Side-chain swaps in a minibinder against a bacterial sorting domain-containing protein

The target was a bacterial secretion system C-terminal sorting domain-containing protein, or possibly one domain of it.

Target sequence: MKNNLFALLAVLLSFNAVAQQPYYNDVDLSLTGQALYVELQNKIDINNNTFTYGDVRDTVKFTDEDPSNSNNVLLIYGYDNSSCLTQRSRDKDDFGGTSCEYNREHTFARSNANPEMGSASNSSTGITADPHNLRPSDQQMNGNRGNKKFDDGSGNAGNVGSGNWYPGDEWKGDVARIMMYMYTRYGDRCLPSLNGIGATQSGNDMLQLYLEWNIEDPVTPFEDQRNAYLENAYGNRNPFIDNPYLATVIWGGEPAEDRWNLFSVNEHSTNAFIVYPNPANTQLSLTTTTALNDAEGVIYTVTGTEVMTFKLSTITTTLDISSLNSGIYLLQVNNNGKKITRQVIVK

Starting sequence of the 92-residue minibinder: MADEDDDITARLAPGNGAIIVSLNGEEVEVASGELRNNPDGTITFELVDEDGDEVDEVEVPLDGSEVELTPKQREHLRKAARRELAKERRKR

A model of the two together, with the target as the first chain:
């Protein structure tokens, strides 16, 4: 007399897949690893060349408008209303350098870049003026963070470890995606380890910290609001807001949210799996949409000589390729007779 | 121009994120721009004007010692302290 129907109640709220923005129409999104990094770097390394640090004063009134109060801006690192220091939302006209005013926080701190970004004046252009890196912050909160490196924590923003900064549970995803943008646009000038603490991801220079934050704190409508405005006002977008999964495709780790359904689209276009990093040194990871138990993998030389075999046992399969000489290889997966091949570069 | 005979000093506020300015015996926290932690046990604070432009810097010791100010630093911090003190009086 008892039916177990409760497993069916998982309502997939249709968080409708966000359509891929037309901005990316000329980007080859079939690329992975370093190749995709370079493709996106070239795409986002352009802006309105008249945009200044001073323009950010007005721009934040639109990019950072509080969705629940159009008179206010949201303040990065803010978390309650108990004091000016901790305030999360403030009157958009309270810009300044004095108590209870907000200023412009360089999320990648100016002095942490190598070479440093330098002095900020309202006529400055370039990296110092890049509005993707600039957030309204309470004056005192901005001072408290200073140039401290980002580090893991929990709860509200504040000091952690030996002189490091936790941005807060609400802001850590924002911060991670800004750091990914800065590293992609500006390269080693904004190397992740210059502004953050922790281990790098195997085979590249991205911090595991930022990859984890990008998953733990998903993109919000507020971040979409910023990105859409900045495309018009500044002339580019942060691709890691538009699709956090791009970070996974470039740097690896556990899959971030795929807002474009890019993995399924690539499956239809004969890219049923991704391999990363590419180029690779000693390890190569292969990620599929679903576990392909009993699928077989083979790595060939470009002349067709088989050099490795493996089985796919989970959604992500990691291979020790330390025995392979540097060169170009073909990785083939056979799933029930369907064969799909990807090029792999071993450094 | 500001009165050159003002007694003005600066030191690190508790919490290490702000400057306390003493202007003629009245202490007030003043806002700054970005700060840098230095290896030598000091913190460098950016001094900004009302438009948010960096106009100078000041280094303050972590131990809370008062620091001697250059004439340019004095002029800026005098103005900033006067604004903050005036705000406090209006709130009373």
């Amino acid at each position: 007399m008892k039916n177990n129907l409760f497993a069916l109640l998982a309502v997939l709220l249709s968080f409708n897949a966000v359509a891929q923005q037309p901005y990316y129409n000329d980007v080859d999104l079939s690329l992975t690893g370093q190749a995709l990094y370079v493709e996106l770097q070239n795409k986002i390394d352009i802006n309105n060349n008249t945009f200044t640090y001073g323009d950010v004063r007005d721009t934040v009134k639109f990019t950072d408008e509080d969705p629940s109060n159009s008179n206010n801006v949201l303040l990065i690192y803010g978390y309650d209303n108990s004091s000016c220091l901790t305030q999360r939302s403030r009157d958009k006209d309270d810009f300044g350098g004095t108590s209870c005013e907000y200023n412009r926080e360089h999320t990648f701190a100016r002095s942490n870049a190598n070479p440093e970004m330098g002095s900020a004046s309202n006529s400055s252009t370039g990296i110092t003026a890049d509005p993707h890196n600039l957030r309204p912050s309470d004056q005192q909160m901005n001072g408290n963070r200073g140039n401290k490196k980002f580090d893991d924590g929990s709860g509200n923003a504040g000091n952690v470890g030996s002189g490091n900064w936790y941005p807060g549970d609400e802001w850590k995803g924002d911060v991670a995606r800004i750091m990914m943008y800065m590293y992609t646009r500006y390269g080693d000038r904004c190397l992740p380890s210059l502004n953050g603490i922790g281990a790098t991801q195997s085979g590249n220079d991205m911090l595991q910290l930022y990859l984890e934050w990008n998953i733990e704190d998903p993109v919000t409508p507020f971040e979409d609001q910023r990105n859409a405005y900045l495309e018009n006002a500044y002339g580019n977008r942060n691709p890691f807001i538009d699709n956090p999964y791009l970070a996974t495709v470039i740097w690896g780790g556990e899959p971030a949210e795929d807002r474009w359904n890019l993995f399924s689209v690539n499956e239809h276009s004969t890219n049923a799996f991704i391999v990363y990093p590419n180029p690779a040194n000693t390890q190569l990871s292969l990620t599929t949409t679903t576990a392909l138990n009993d699928a077989e993998g083979v790595i060939y030389t470009v002349t067709g000589t088989e050099v490795m075999t493996f089985k796919l046992s989970t959604i992500t399969t990691t291979l020790d390729i330390s025995s392979l000489n540097s060169g170009i290889y073909l990785l083939q997966v056979n799933n029930n007779g369907k064969k799909i091949t990807r090029q792999v570069i071993v450094k | 121009m500001a009165d050159e005979d003002d007694d003005i000093t600066a030191r690190l506020a508790p919490g290490n994120g702000a400057i306390i300015v003493s202007l003629n015996g009245e202490e007030v926290e003043v806002a700054s721009g970005e700060l840098r932690n230095n290896p030598d046990g000091t913190i460098t604070f950016e001094l900004v004007d009302e438009d948010g432009d960096e106009v100078d810097e000041v280094e303050v010791p972590l131990d809370g010692s008062e620091v001697e100010l250059t004439p340019k630093q004095r002029e800026h911090l005098r103005k900033a302290a006067r604004r903050e003190l005036a705000k406090e009086r209006r709130k009373r």

Nothing was tested at the bench; all structures and effects on binding were computed.

The site included the target stretch from Gln139 to Lys148, a strand from Asn103 to His106, helical Arg110 and Ser111, and loops around Thr98 and Asn122. The binder's fourth strand lay across it, with Glu34 meeting target His106 and Arg110, and Leu35 and Asn37 making backbone hydrogen bonds to target Asn147. The binder's loop around Asp53 met target Asn122, and its helix reached target Thr98 and Ser99. Each variant was made from, and compared with, the best design up to that point, called the parent sequence.

1. With E50M, the predicted affinity stayed about where it was. Binder Glu50, in a loop, had only grazed target Phe95 and Gly96, and methionine found no lasting contact. A salt bridge from binder Lys87 to target Glu101 disappeared without evident cost. The swap was not kept.

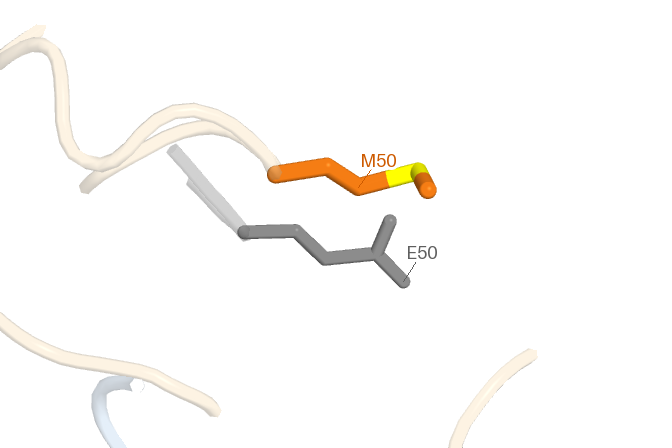
E50M, with no target residue near enough to draw; close-ups show old side chains in gray, new ones in orange and target residues in blue. In every panel, a dashed line is a polar contact in that particular model; the text goes by what most predictions agree on, which may be fewer bonds.

2. S32T pushed predicted binding downward. Binder Ser32, in the loop before the fourth strand, had lightly touched target Gly97, Asn103 and Gln139. The variant could not be placed reliably on the target, so crowding by threonine's extra methyl group was only a possible cause. Serine stayed.

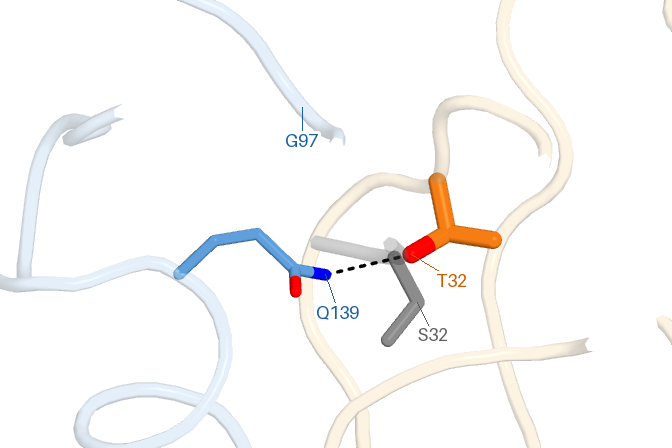
S32T with target Gly97 and Gln139.

3. The binder bearing G33L+N37E+E46I was predicted to underperform the parent sequence. Previously, binder Gly33 had brushed target Asn103, the Asn37 backbone had bonded to target Asn147, and Glu46, on the fifth strand, had formed a salt bridge with target Arg110. No dependable complex emerged for the variant, which was dropped. Added bulk at 33 or lost charge pairing at 46 could have hurt, but no swap was isolated.

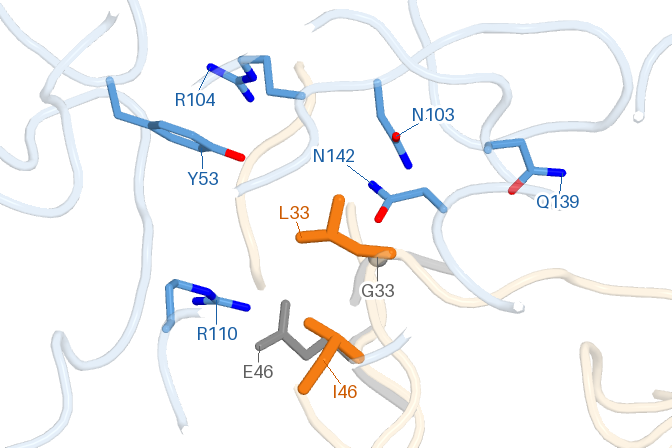
G33L and E46I with target residues including Asn103, Arg104 and Arg110.

4. Carrying A18Y+R36A+N37T, the binder formed a stronger modelled interaction than the parent sequence did. In a binder loop, Tyr18 rested against target Gln140, which alanine had hardly reached. On the fourth strand, Ala36 lay against target Asn147, whereas arginine had leaned on target Ser111, and Thr37 preserved the backbone hydrogen bond to Asn147. This comparison could not divide the credit, and all three swaps entered the parent sequence.

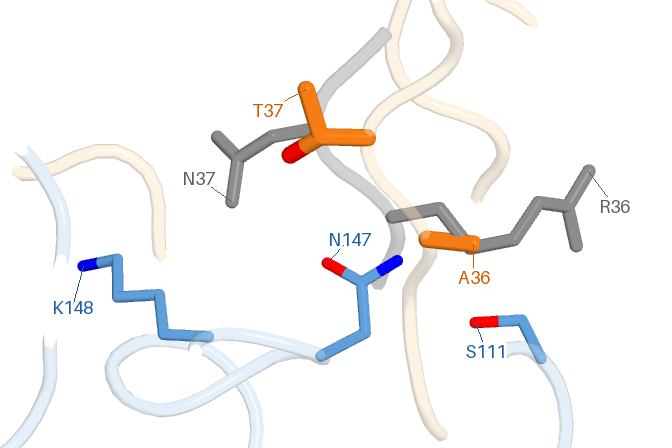
R36A and N37T with target Ser111, Asn147 and Lys148.

5. With A36R, the computed affinity fell. The restored arginine left target Asn147 for Ser111. Binder Glu34 traded its hydrogen bonds with target His106 for bonds to the Arg110 and Ser111 backbone, and binder Glu29 gained a bond to target Gln140. This reversal indicated that alanine had contributed to the preceding gain, perhaps by letting the strand settle toward Asn147. Ala36 was retained.

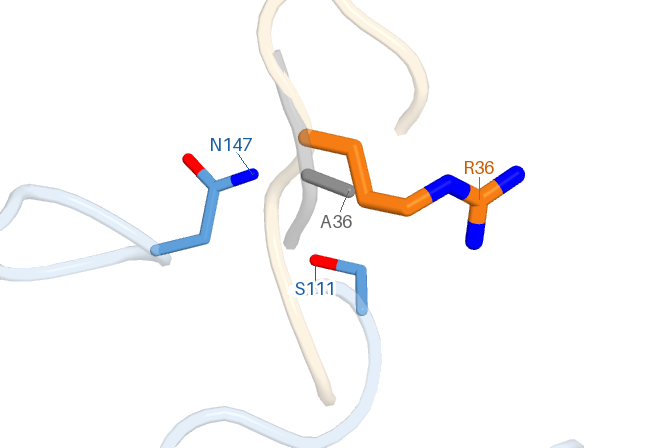
A36R with target Ser111 and Asn147.

6. G17D drove predicted binding sharply downward. The backbone of binder Gly17, in a loop, had hydrogen-bonded to target Asn144. Aspartate instead pressed against that residue and formed a salt bridge with target Lys148, while binder Glu34 again lost its bonds to target His106. The new charge pair apparently could not replace the close backbone approach that glycine allowed, and the swap was discarded.

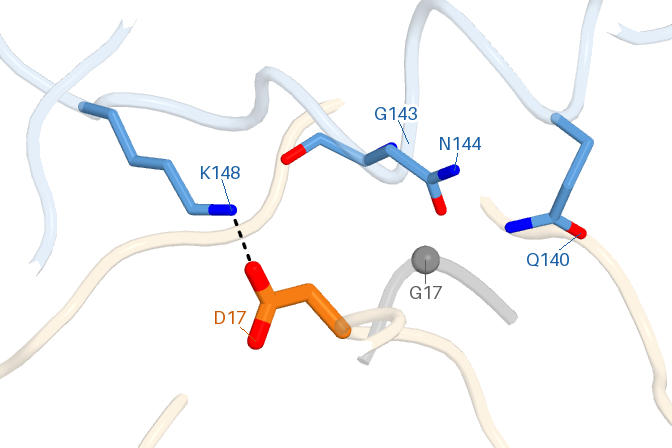
G17D with target Gln140, Gly143, Asn144 and Lys148.

7. The binder bearing S32T, now in the updated background, was predicted to perform far below the parent sequence. Both serine and threonine made only glancing contact with target Asn103 and Gln139, so the contacts did not explain the loss. Ser32 was again retained.

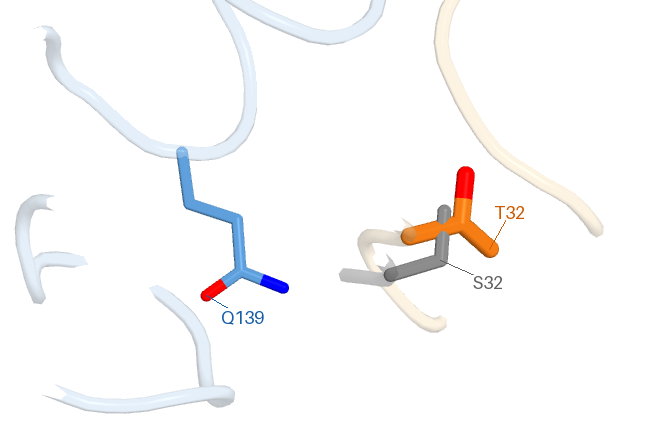
S32T with target Gln139.

8. Carrying E57Y, the binder formed a weaker modelled interaction than the parent sequence did. Neither side chain at this sixth-strand position engaged the target consistently. Binder Glu34 exchanged its hydrogen bonding to target His106 for the Arg110 backbone, suggesting an indirect effect. The swap was not kept.

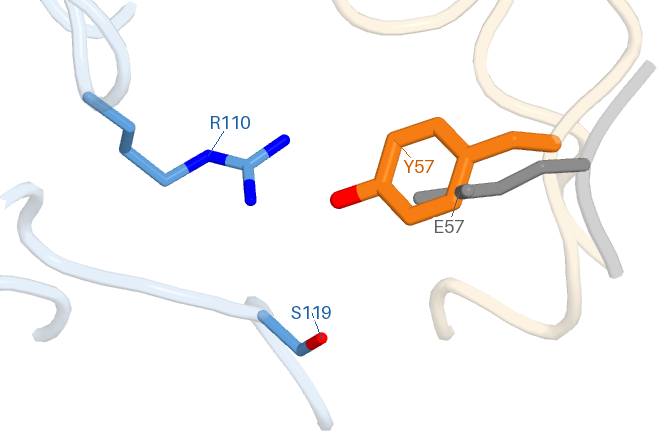
E57Y with target Arg110 and Ser119.

9. With N16E+G17V+L47I, the predicted affinity fell steeply. Binder Asn16 had skimmed target Gly143 and Asn144, Gly17 had bonded to Asn144, and fifth-strand Leu47 had lacked a regular target partner. The variant had no trustworthy placement and was set aside. A need for glycine at 17 would agree with variant 6, although the other swaps could also have mattered.

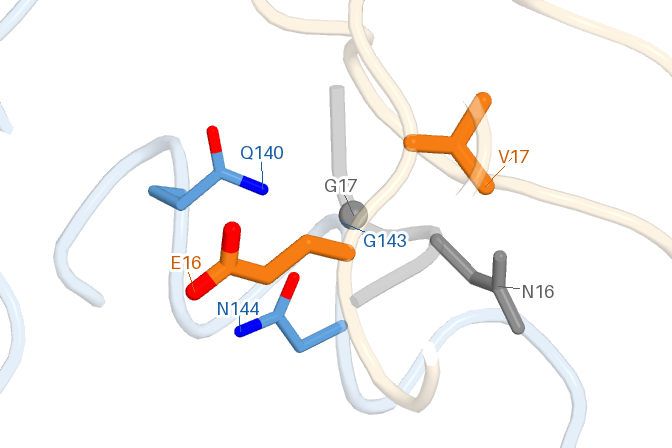
N16E and G17V with target Gln140, Gly143 and Asn144.

10. K91Y moved predicted binding essentially nowhere. Near the end of the binder's helix, neither lysine nor tyrosine held a contact with the target, consistent with a position outside the interface. The parent sequence was unchanged.

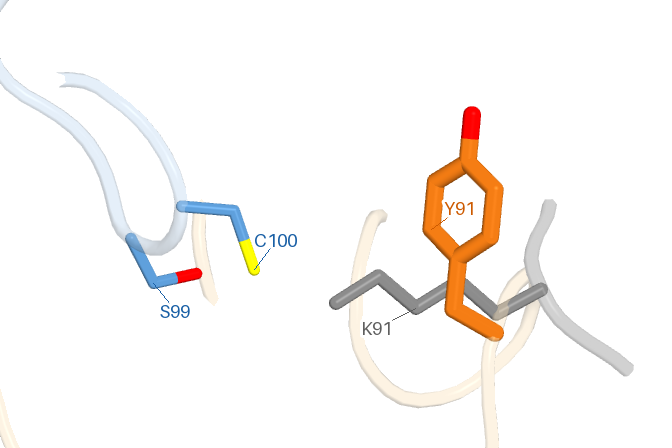
K91Y with target Ser99 and Cys100.

11. The binder bearing L35A was predicted to outperform the parent sequence. Leucine, on the fourth strand, had lain against target Gly143 and Gly146. Alanine gave up that packing but made a backbone-to-backbone hydrogen bond with target Asn147, present at the start yet missing from the parent sequence. Glycines leave the target's main chain exposed, and a shorter side chain probably let the strand approach it more easily. Ala35 was carried forward.

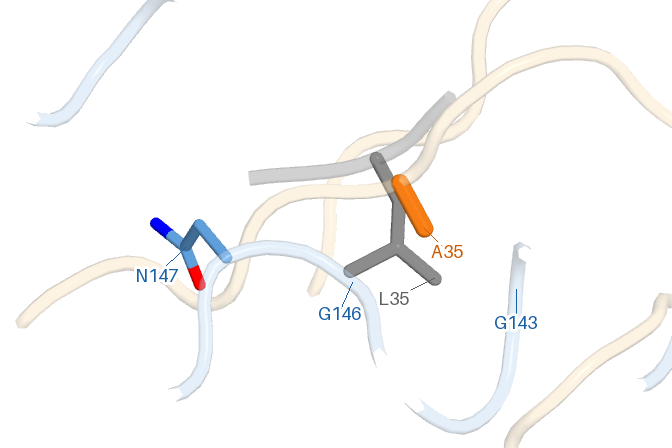
L35A with target Gly143, Gly146 and Asn147.

12. Carrying A35Y, the binder formed a much weaker computed interaction than the parent sequence did. Tyrosine covered target Gly143 and Gly146, and its backbone still bonded to Asn147. However, binder Ala36 and Thr37 lost their contacts with Asn147, and binder Ala31 came away from target Thr98. The ring seemed to prop the strand off the surface, and alanine stayed.

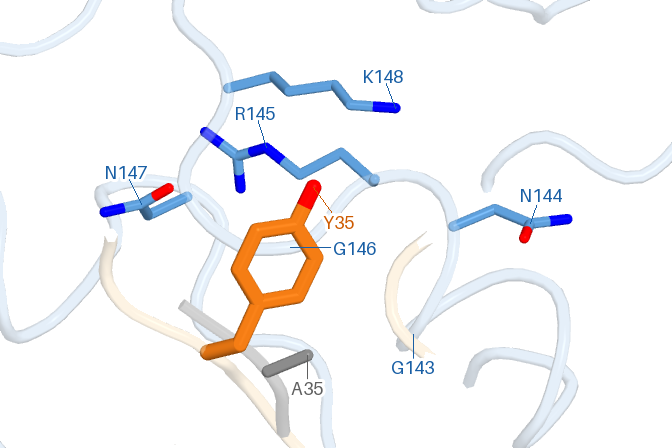
A35Y with target Gly143 through Lys148.

13. With Y18L+E34Y+D51Q, the predicted affinity fell. Binder Leu18 still touched target Gln140, and loop residue Gln51 kept its backbone bonds to target Arg57 and Asn122 while adding a side-chain bond to Arg57. Binder Tyr34 lay along target Ala109 to Ser111 and bonded to Ser111, but glutamate's His106 hydrogen bonds and Arg110 salt bridge were gone. That loss was a plausible cause, though not isolated. None of the swaps was kept.

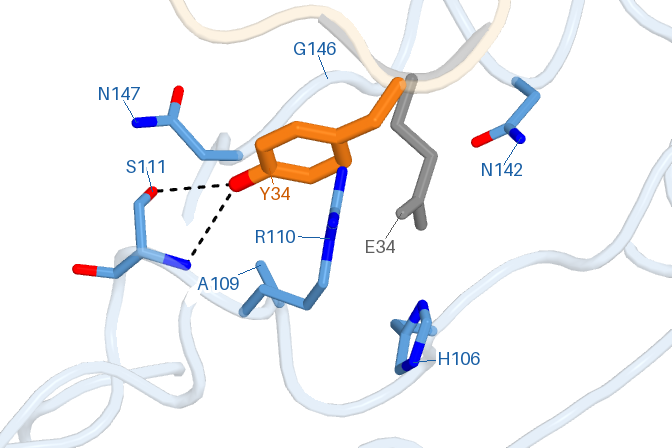
E34Y with target residues including His106, Ala109, Arg110 and Ser111.

14. Y18R left predicted binding basically unmoved. Arginine lay against target Gln140 as tyrosine had, suggesting that a long side chain could serve as well as an aromatic ring at this loop position. Tyr18 remained in the parent sequence.

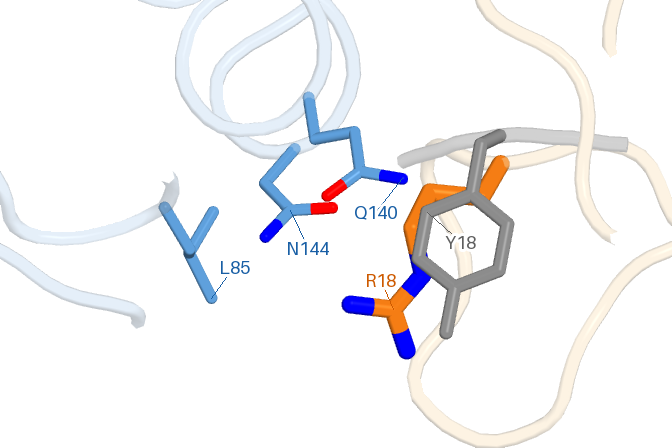
Y18R with target Leu85, Gln140 and Asn144.

15. The binder bearing Y18H+E29K+A35E was predicted to fall far short of the parent sequence. Binder Tyr18 had rested on target Gln140, third-strand Glu29 had just reached it, and Ala35 had paired with the backbone of target Asn147. The variant's position on the target was too uncertain to interpret, and it was dropped. A larger, charged residue at 35 may have fitted poorly, in line with variants 11 and 12, but its share was unknown.

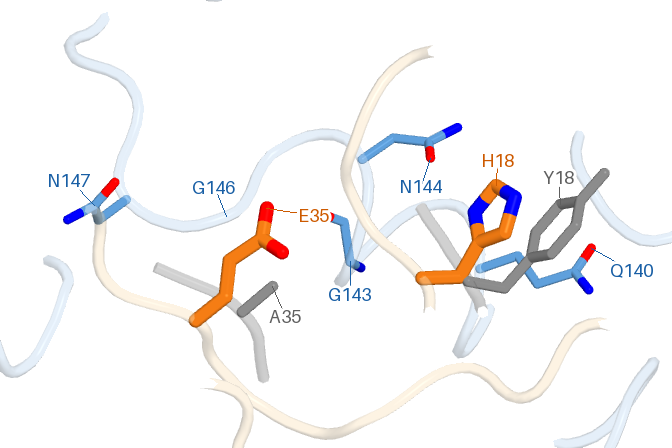
Y18H and A35E with target Gln140, Gly143, Asn144, Gly146 and Asn147.

16. Carrying A31T+E34K+T37N, the binder formed a far weaker modelled interaction than the parent sequence did. Binder loop residue Thr31 gained a hydrogen bond to target Gln139 but left Thr98, and binder Asn37 kept the backbone bond to target Asn147. Binder Lys34 paired with target Glu105 and bonded to Asn142 and the His106 and Gly146 backbone, yet lost the Arg110 salt bridge and sat near the like charge of target Arg145. The charge reversal was a likely contributor, though never tested alone. The swaps were discarded.

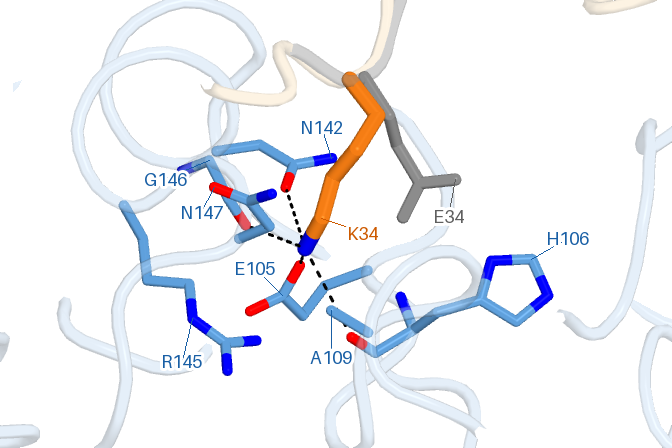
E34K with target residues including Glu105, His106, Asn142 and Arg145.

17. With T37Y, the predicted affinity rose. Tyrosine kept this fourth-strand position's backbone bond to target Asn147, lay against Gly146 and Lys148, and hydrogen-bonded to the backbone of Gly143. The reach of its ring and hydroxyl apparently outweighed the loss of packing between binder Ala36 and target Asn147. The swap was kept.

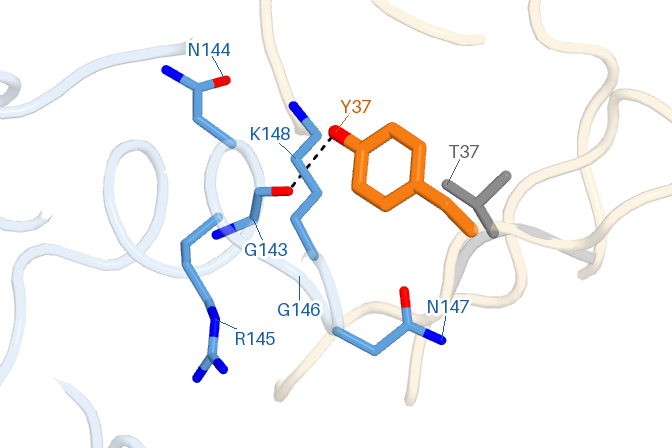
T37Y with target Gly143 through Lys148.

Variant 17 was the best design overall. It differed from the start by A18Y+L35A+R36A+N37Y and was predicted to bind far better, with a confidently modelled interface.

Final sequence: MADEDDDITARLAPGNGYIIVSLNGEEVEVASGEAAYNPDGTITFELVDEDGDEVDEVEVPLDGSEVELTPKQREHLRKAARRELAKERRKR

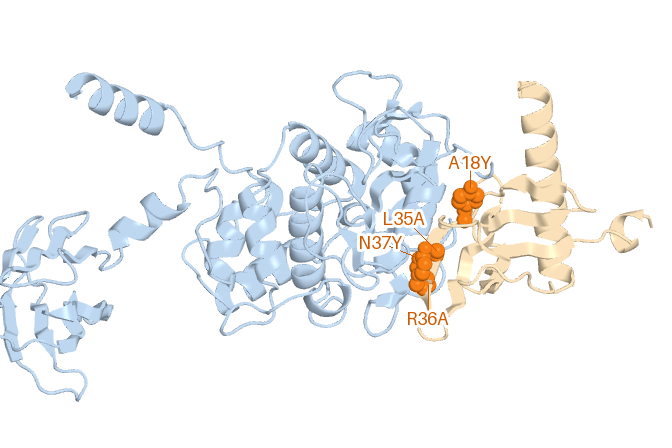
The final complex, with the target in pale blue, the binder in pale orange and side chains that differ from the start as orange spheres.

The predictions favored a binder strand lying close to target Gly143 through Lys148, with small alanines at 35 and 36 and a tyrosine at 37 supplying both packing and hydrogen bonding. They also favored glycine at 17 beside target Asn144, serine at 32 beside target Asn103 and Gln139, and, less directly, glutamate at 34 between target His106 and Arg110. Tyrosine and arginine served about equally at 18 against target Gln140. The remaining interface, whose contributions were not tested singly, included binder Glu46 paired with target Arg110, binder Asp51 to Asp53 against target Arg57, Arg104 and Asn122, and binder Glu84 and Lys87 bonded to the target's Thr98 and Ser99 loop. The predictions disfavored bulk at 35, arginine at 36, aspartate at 17, threonine at 32, tyrosine at binder position 57, and combinations that removed Glu34 or Glu46, and they did not reward new salt bridges that came at the expense of established contacts.